# Changing an antibody Fv against a P-II family nitrogen regulator

The target was a bacterial P-II family nitrogen regulator.

Target sequence: MKKIEAIVKPSKLEAIKEALVLAEIPCMTISAVKGAGLQRGFTEVYRGTERKLNLLNKVKIECVVSDDNLEKAIDIIVNNAHTGEIGDGKIFVYDVADAIRIRTKERGPQAIR

Starting Fv, numbered sequentially along each chain: VH: QVQLQESGPGLVKPSQTLSLTCSFSGFSLSTSDYDVGWIRQPSGKGLEWLAHIYSNDGKEYNPSLKSRLTISKDTSKNQVSLKITSVTAADTAVYFCARSPGLGFNYQSWGQGTLVTVSS VL: DIQMTQSTSSLSASVGDRVTITCRASQSISQRLNWYQQKPGKAVKLLIYWADVLQSGVPSRFSGSGSGTDYTLTISSLQQEDFATYFCQQFKSLPLTFGQGTKLEIK

Computed backbone of the complex, before any changes:
């Protein structure tokens, strides 16, 4: 099992969500976040300069998938988020040691279905 | 709006080298992380994949033609080229270029194709 | 090399029909399959990727299914603009290979 954490532009969320649902990967957690990226985060004007970090609105998409669905889920996110320009975001992939469905106490891959 | 346009000689004599160019508008090869592929279609027949160039300049060739194929990228001209050496009548086809978003081989945008005829 | 077979080269249908086009791989490709539409005088269009994921901007009457070696493209209610040639393409291994195409003709 792997956890996907994708940080993408807010405008790309609906296309990604629709494509994941079509692929039967609908279980995801979505949060609004602010991220620092490759941009001018400050203005140097004068002595006594002030430095500011510009935070940009982003969307975080988190889902736990089977190993068999990992490549497919990543490709879906890239296909719907990619513009080829700076600011498209990143995907991080984590190992998941176990998952437990609270209601049934099922463990492992059965718990993420 | 992204557009791809193939350009080729139209007519080539047997044993010569066929040179094809794919020109892009609406995006830049130097600033975009897109892959580009070449596919051909002989008249009334199916599609044959020829070559693929990754955004990082890695290259893949169809092994059935690999000794005759060269794919290259010229980012200053915003172009991708394909050369096929020692052509025969079997190389007569419509040639397409297409691009993908860099992680897969799902060609999302295609050119309209250019016909190349190999004839004496 | 993985051979892709579309057993039907030509298929006649009427507007409103449900149409199914099949594609078989010579070995398991684990859903690494795309569907394309080709019309005369137009650029080839990606319809479906990863066997069952609809490409953005493609009408929902198109759907894909399958696993292992057997894959299908379905058009739930055929429209006039759907008369075209349809190709499957595998991306499990290089070289990339296409089916020979299924031409969908008006009856």
């Amino acid at each position: 099992m792997k956890k996907i954490e994708a940080i993408v532009k807010p405008s790309k969320l609906e296309a990604i969500k629709e494509a994941l649902v079509l692929a039967e990967i609908p279980c995801m957690t979505i949060s609004a976040v602010k991220g620092a990226g490759l941009q001018r985060g400050f203005t140097e004007v004068y002595r006594g300069t002030e430095r500011k970090l510009n935070l940009l609105n982003k969307v975080k998409i988190e889902c736990v998938v089977s190993d068999d669905n990992l490549e497919k889920a990543i490709d879906i996110i890239v296909n719907n988020a990619h513009t080829g320009e700076i600011g498209d975001g990143k995907i991080f992939v984590y190992d998941v040691a176990d998952a437990i469905r609270i209601r049934t106490k099922e463990r492992g891959p059965q718990a993420i279905r | 709006q992204v557009q791809l346009q193939e350009s080729g000689p139209g007519l080539v004599k047997p044993s010569q080298t066929l040179s094809l160019t794919c020109s892009f508008s609406g995006f830049s090869l130097s600033t975009s992380d897109y892959d580009v592929g070449w596919i051909r279609q002989p008249s009334g027949k199916g599609l044959e994949w020829l070559a693929h160039i990754y955004s990082n300049d890695g290259k893949e060739y169809n092994p059935s033609l690999k000794s005759r194929l060269t794919i290259s990228k010229d980012t200053s001209k915003n172009q991708v080229s394909l050369k096929i050496t020692s052509v025969t009548a079997a190389d007569t086809a419509v040639y397409f270029c297409a691009r993908s978003p860099g992680l897969g081989f799902n060609y999302q945008s295609w050119g309209q194709g250019t016909l190349v005829t190999v004839s004496s | 090399d993985i051979q892709m077979t579309q057993s039907t080269s030509s298929l006649s249908a009427s507007v409103g029909d449900r149409v199914t086009i099949t594609c078989r791989a010579s070995q398991s490709i684990s859903q690494r399959l795309n569907w394309y539409q080709q019309k005369p005088g137009k650029a080839v269009k990606l319809l479906i990727y990863w066997a069952d994921v609809l490409q953005s901007g493609v009408p929902s009457r198109f759907s894909g299914s399958g696993s292992g070696t057997d894959y299908t493209l379905t058009i739930s209610s055929l429209q006039q603009e759907d008369f075209a040639t349809y190709f499957c393409q595998q991306f499990k291994s290089l070289p990339l290979t296409f089916g020979q195409g299924t031409k969908l003709e008006i009856k």

Every structure, gain and loss described here was computed rather than measured.

## 1. VH P101D / VL R32N

This mutant was predicted to be highly damaging relative to the starting design. VH P101 had rested against target H82, and VL R32 had formed a salt bridge with target E71. Neutral asparagine cannot keep that charge pair, but the mutant gave no reliable model, and neither change could be blamed alone.

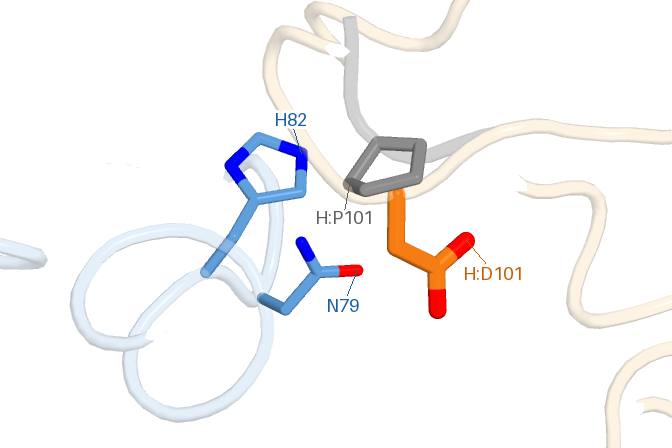
VH P101D near target N79 and H82, with the old side chain gray, the new one orange and target residues blue. Throughout, dashed lines are the polar contacts of just the one model drawn; some don't hold up in repeat predictions, and the text doesn't count them.

## 2. VH G102S / VH N106F / VL Q31E

The prediction was strongly deleterious, with no dependable binding mode. VH G102 had made no stable contact, whereas VH N106 had hydrogen-bonded to target N79, and VL Q31 to target K72. Phenylalanine lacks asparagine's bonding amide, one possible cause among three changes.

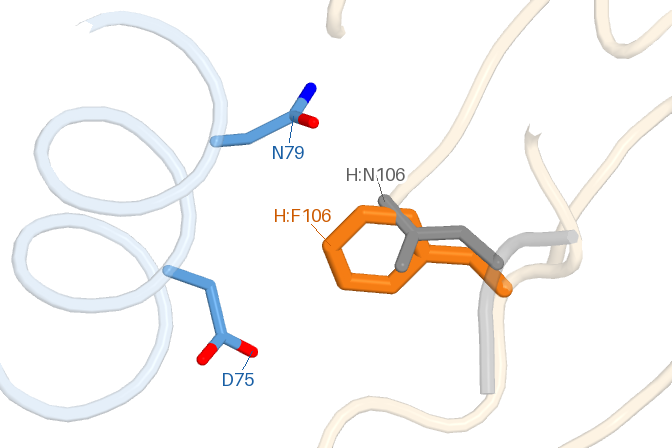
VH N106F beside target D75 and N79.

## 3. VH G104Y / VL W50Y

These two tyrosines were predicted to be severely damaging. VL W50 had covered target E71, K72 and D75 and hydrogen-bonded to D75, which VH G104 only grazed. The mutant could not be placed reliably; shrinking the aromatic surface or crowding the glycine site may explain why.

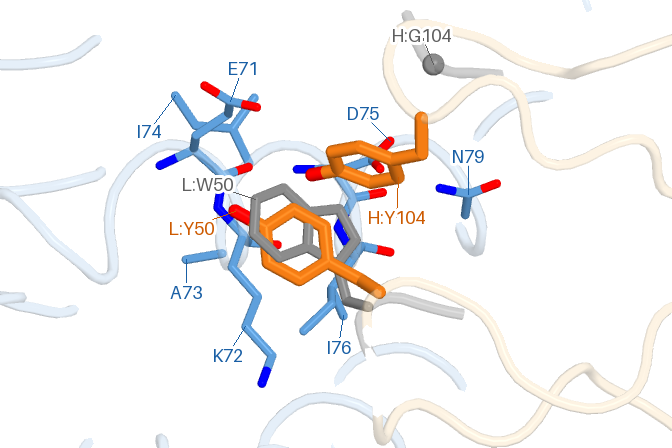
VL W50Y and VH G104Y overlaid on the earlier pose, with target E71, K72 and D75.

## 4. VH P101V

Valine was predicted to be highly advantageous, making this the best design so far. It packed against target H82 as proline had, but new backbone hydrogen bonds ran from VH L103 and G104 to target D75, and from VL W50 to target K72. Removing proline's constraining ring probably let CDR-H3 settle better while keeping a nonpolar contact.

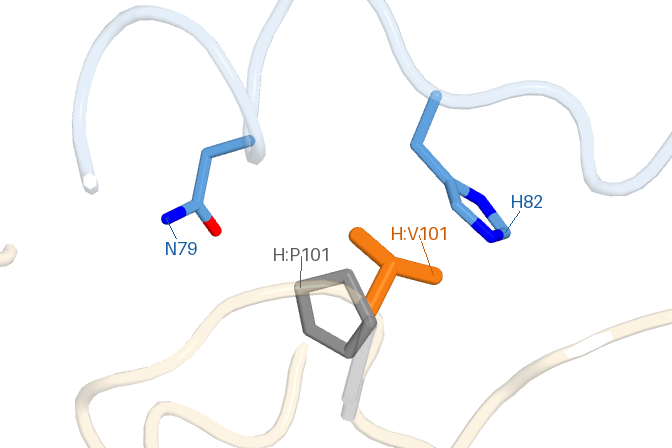
VH P101V beside target N79 and H82.

## 5. VH V101T / VH L103D / VH G104E

Against the valine design, this trio was predicted to be very deleterious. The replaced residues had packed against target H82 and V78 and offered backbone hydrogen bonds to target D75. No trustworthy complex emerged, plausibly because two new carboxylates would repel that aspartate.

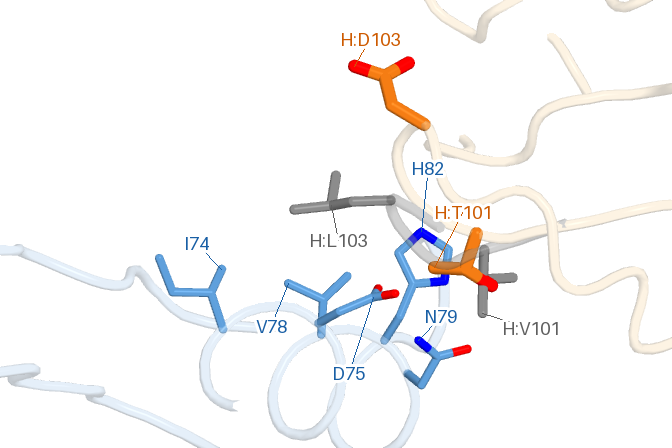
VH L103D and V101T overlaid on the earlier pose, with target D75, V78 and H82.

## 6. VH Q108G / VL Y49F / VL D52N

A damaging effect was predicted. VH G108 lost glutamine's hydrogen bond to target N79. VL F49 still packed against target I76 and N79 but could not bond to N80, and VL N52 reduced the salt bridge with target K72 to a hydrogen bond. Contacts elsewhere were both gained and lost, apparently without offsetting these three polar losses.

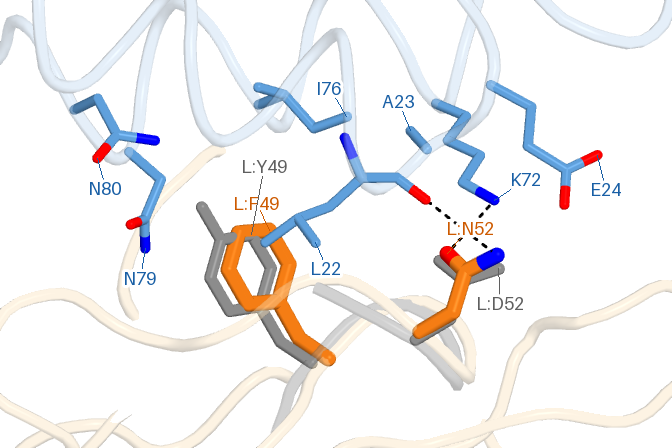
VL Y49F and D52N with target K72, I76, N79 and N80.

## 7. VH L103R / VL D52E

This pair was predicted to be deleterious. VH R103 kept the backbone bond to target D75 but gave up leucine's packing against V78. The longer VL E52 retained the salt bridge with target K72 and reached A23, yet also approached target E24, where like charges may have repelled.

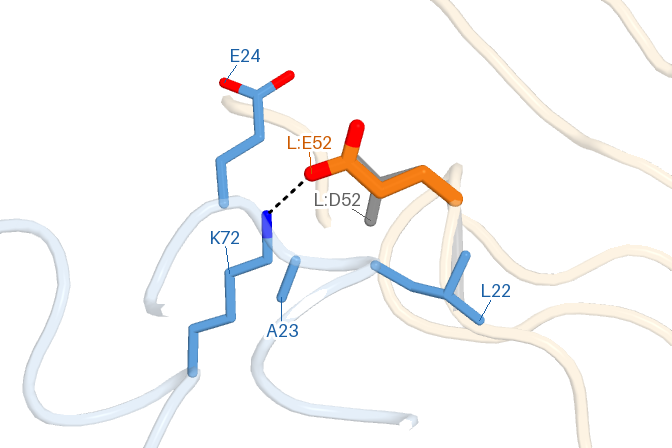
VL D52E among target A23, E24 and K72.

## 8. VH G102Y

Tyrosine here was predicted to be severely damaging, leaving no credible pose. VH G102 had lightly brushed target D75, V78 and N79. The loop probably lay too close to this helix to admit a ring, or needed a backbone shape that favors glycine.

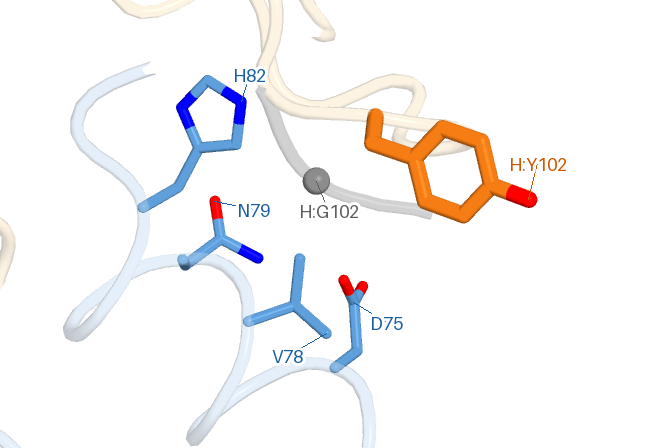
VH G102Y overlaid on the earlier pose, with target D75, V78, N79 and H82.

## 9. VL Y49N

This framework change was predicted to be highly deleterious. VL Y49 had lain against target I76 and N79 while hydrogen-bonding to N80. The mutant yielded no reliable complex; asparagine, though polar, was presumably too short for either role.

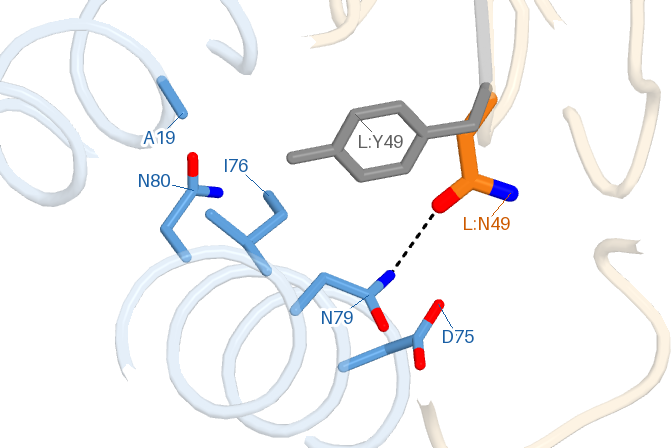
VL Y49N near target I76, N79 and N80.

## 10. VL Y49F

On its own, phenylalanine was predicted to be strongly damaging. Ring packing survived, but the bond to target N80 vanished, as did bonds from VL Q31 and W50 to target K72 and from VH D33 to target H82. Despite some new VH contacts, the hydroxyl seemed important for seating the Fv. The contacts did not clearly explain why mutant 6, which included this change, suffered less.

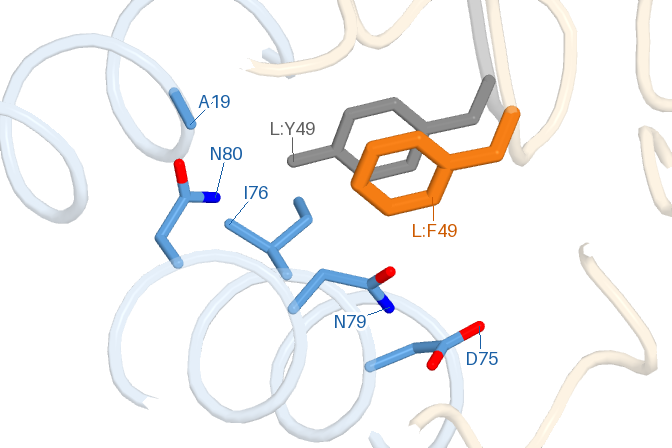
VL Y49F near target I76, N79 and N80.

## 11. VH S32T / VL R32K / VL K92N

Predicted to be beneficial, all three changes entered the best design so far. VH T32 packed against target G84, which serine had only skimmed, and neighboring VH D33 gained a backbone-to-backbone bond with that glycine. VL K32 preserved the salt bridge with target E71, while VL position 92 made no lasting contact before or after. The closer CDR-H1 fit was a plausible cause, though no change was isolated.

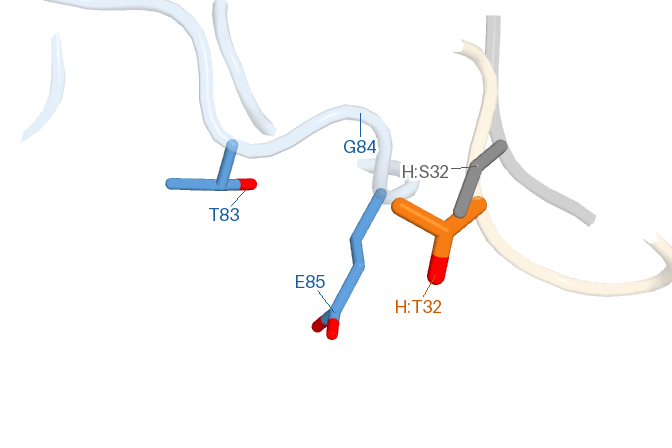
VH S32T beside target T83, G84 and E85.

## 12. VH T32G / VH S100N / VL F91Y

A strongly deleterious effect was predicted. VH G32 kept only faint contact with the target loop, VH N100 made no stable contact, and VL Y91 just reached target D75. VH Y34 gained packing against target G84, but three hydrogen bonds disappeared: VH G104 to target D75, VH N106 to target N79, and VL Q31 to target K72. Enlarging two previously noncontacting residues may have displaced their neighbors.

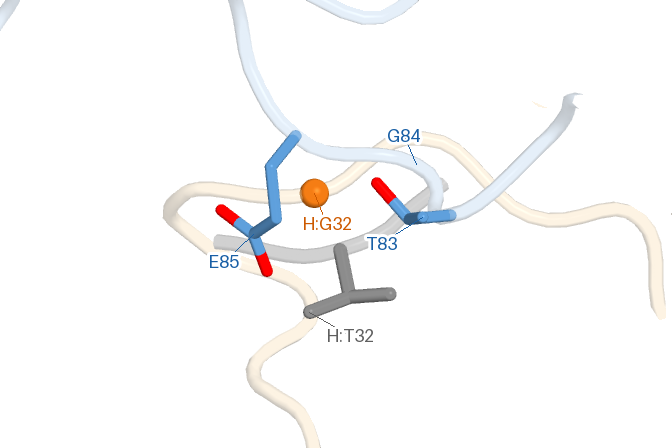
VH T32G beside target T83, G84 and E85.

## 13. VH T32G / VH D33G

The two glycines were predicted to be advantageous and were carried forward. VH G32 exchanged threonine's packing against target G84 for a backbone bond to H82. VH G33 lost aspartate's backbone bonds to both residues, while VH Y34 gained packing against target G84. Added flexibility may have let CDR-H1 refit. Since mutant 12 also contained VH T32G, the accompanying changes evidently mattered.

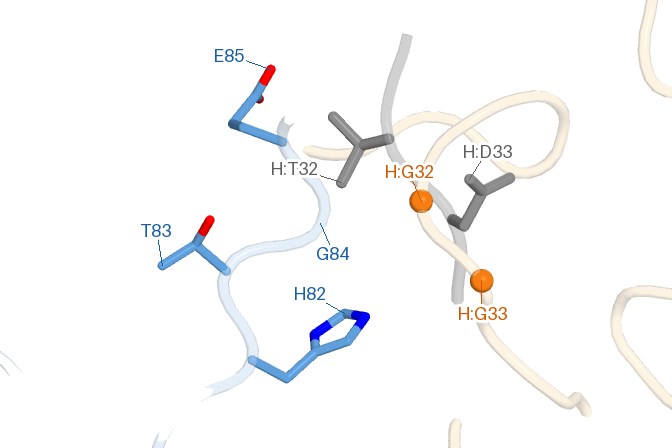
VH T32G and D33G along target H82, T83, G84 and E85.

## 14. VH G33E / VH L103I

Compared with the double-glycine design, this mutant was predicted to be damaging. VH E33, like glycine, hardly contacted target H82. VH I103 kept the backbone bond to target D75 and added packing against I74 and D75. These contacts did not account for the decline.

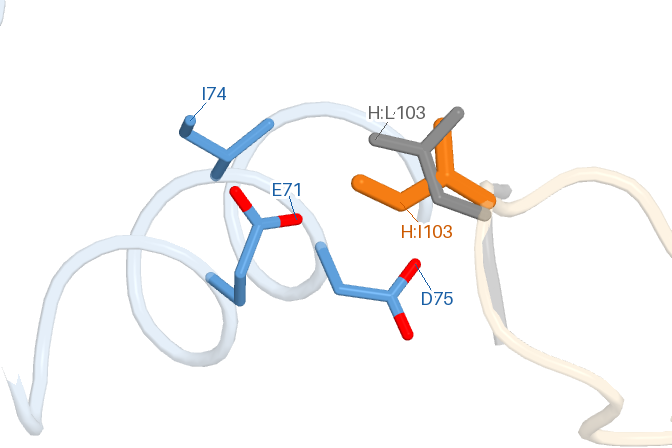
VH L103I near target E71, I74 and D75.

## 15. VH G102I / VH N106R

Together these changes were predicted to be highly deleterious. Both positions had made only glancing contacts. Now VH I102 packed against target H82 and bonded through its backbone to N79, and VH R106 formed a salt bridge with target D75. However, VH Y34 lost its hold on target H82, T83 and G84, suggesting that the local gains cost a more valuable interaction.

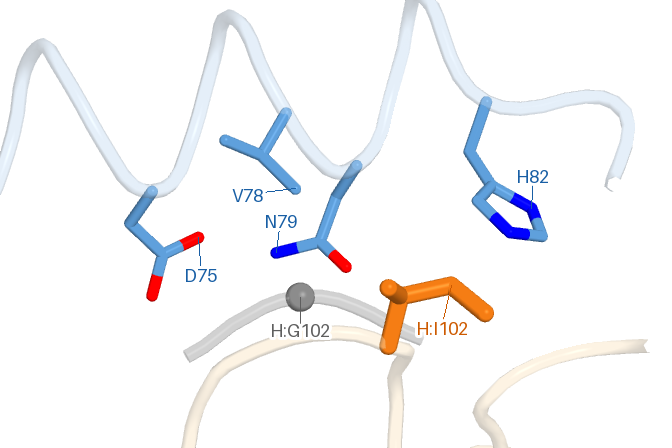
VH G102I among target D75, V78, N79 and H82.

## What the predictions favor

Mutant 13 was the best overall, carrying VH S32G/D33G/P101V and VL R32K/K92N. It was predicted to be highly advantageous over the start, with a confidently modelled interface.

Final Fv: VH: QVQLQESGPGLVKPSQTLSLTCSFSGFSLSTGGYDVGWIRQPSGKGLEWLAHIYSNDGKEYNPSLKSRLTISKDTSKNQVSLKITSVTAADTAVYFCARSVGLGFNYQSWGQGTLVTVSS VL: DIQMTQSTSSLSASVGDRVTITCRASQSISQKLNWYQQKPGKAVKLLIYWADVLQSGVPSRFSGSGSGTDYTLTISSLQQEDFATYFCQQFNSLPLTFGQGTKLEIK

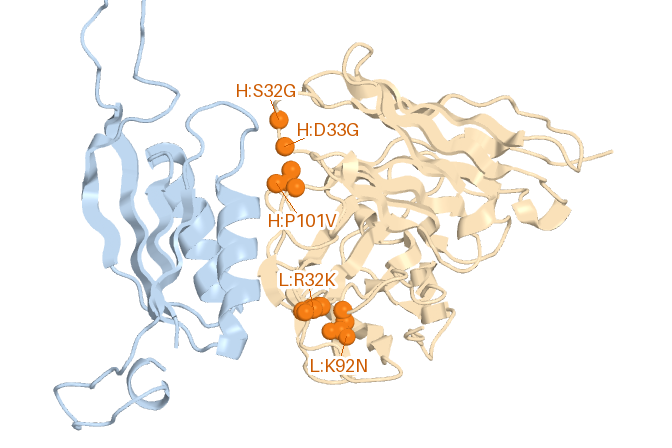
The final complex, with the target pale blue, the binder pale orange and side chains that differ from the start as orange spheres.

Along the target's helices, the predictions favored aromatics that both pack and hydrogen-bond: VL Y49, including its hydroxyl, and probably VL W50. Around them, the best design paired positive VL K32 with target E71, short acidic VL D52 and polar VL Q31 with target K72, nonpolar VL V53 with target A19 and I76, and the VH Q108 amide with target N79.

In VH, they favored valine at 101, glycine at 102, and a backbone at 103 and 104 positioned to bond to target D75. Glycines at VH 32 and 33 suited a pose with VH Y34 against the target's H82–G84 loop.

They argued against trimming VL Y49 or adding bulk at VH 102. Less certainly, because these came in combinations, they disfavored acids near target D75 or E24, and new contacts made at the expense of VH Y34.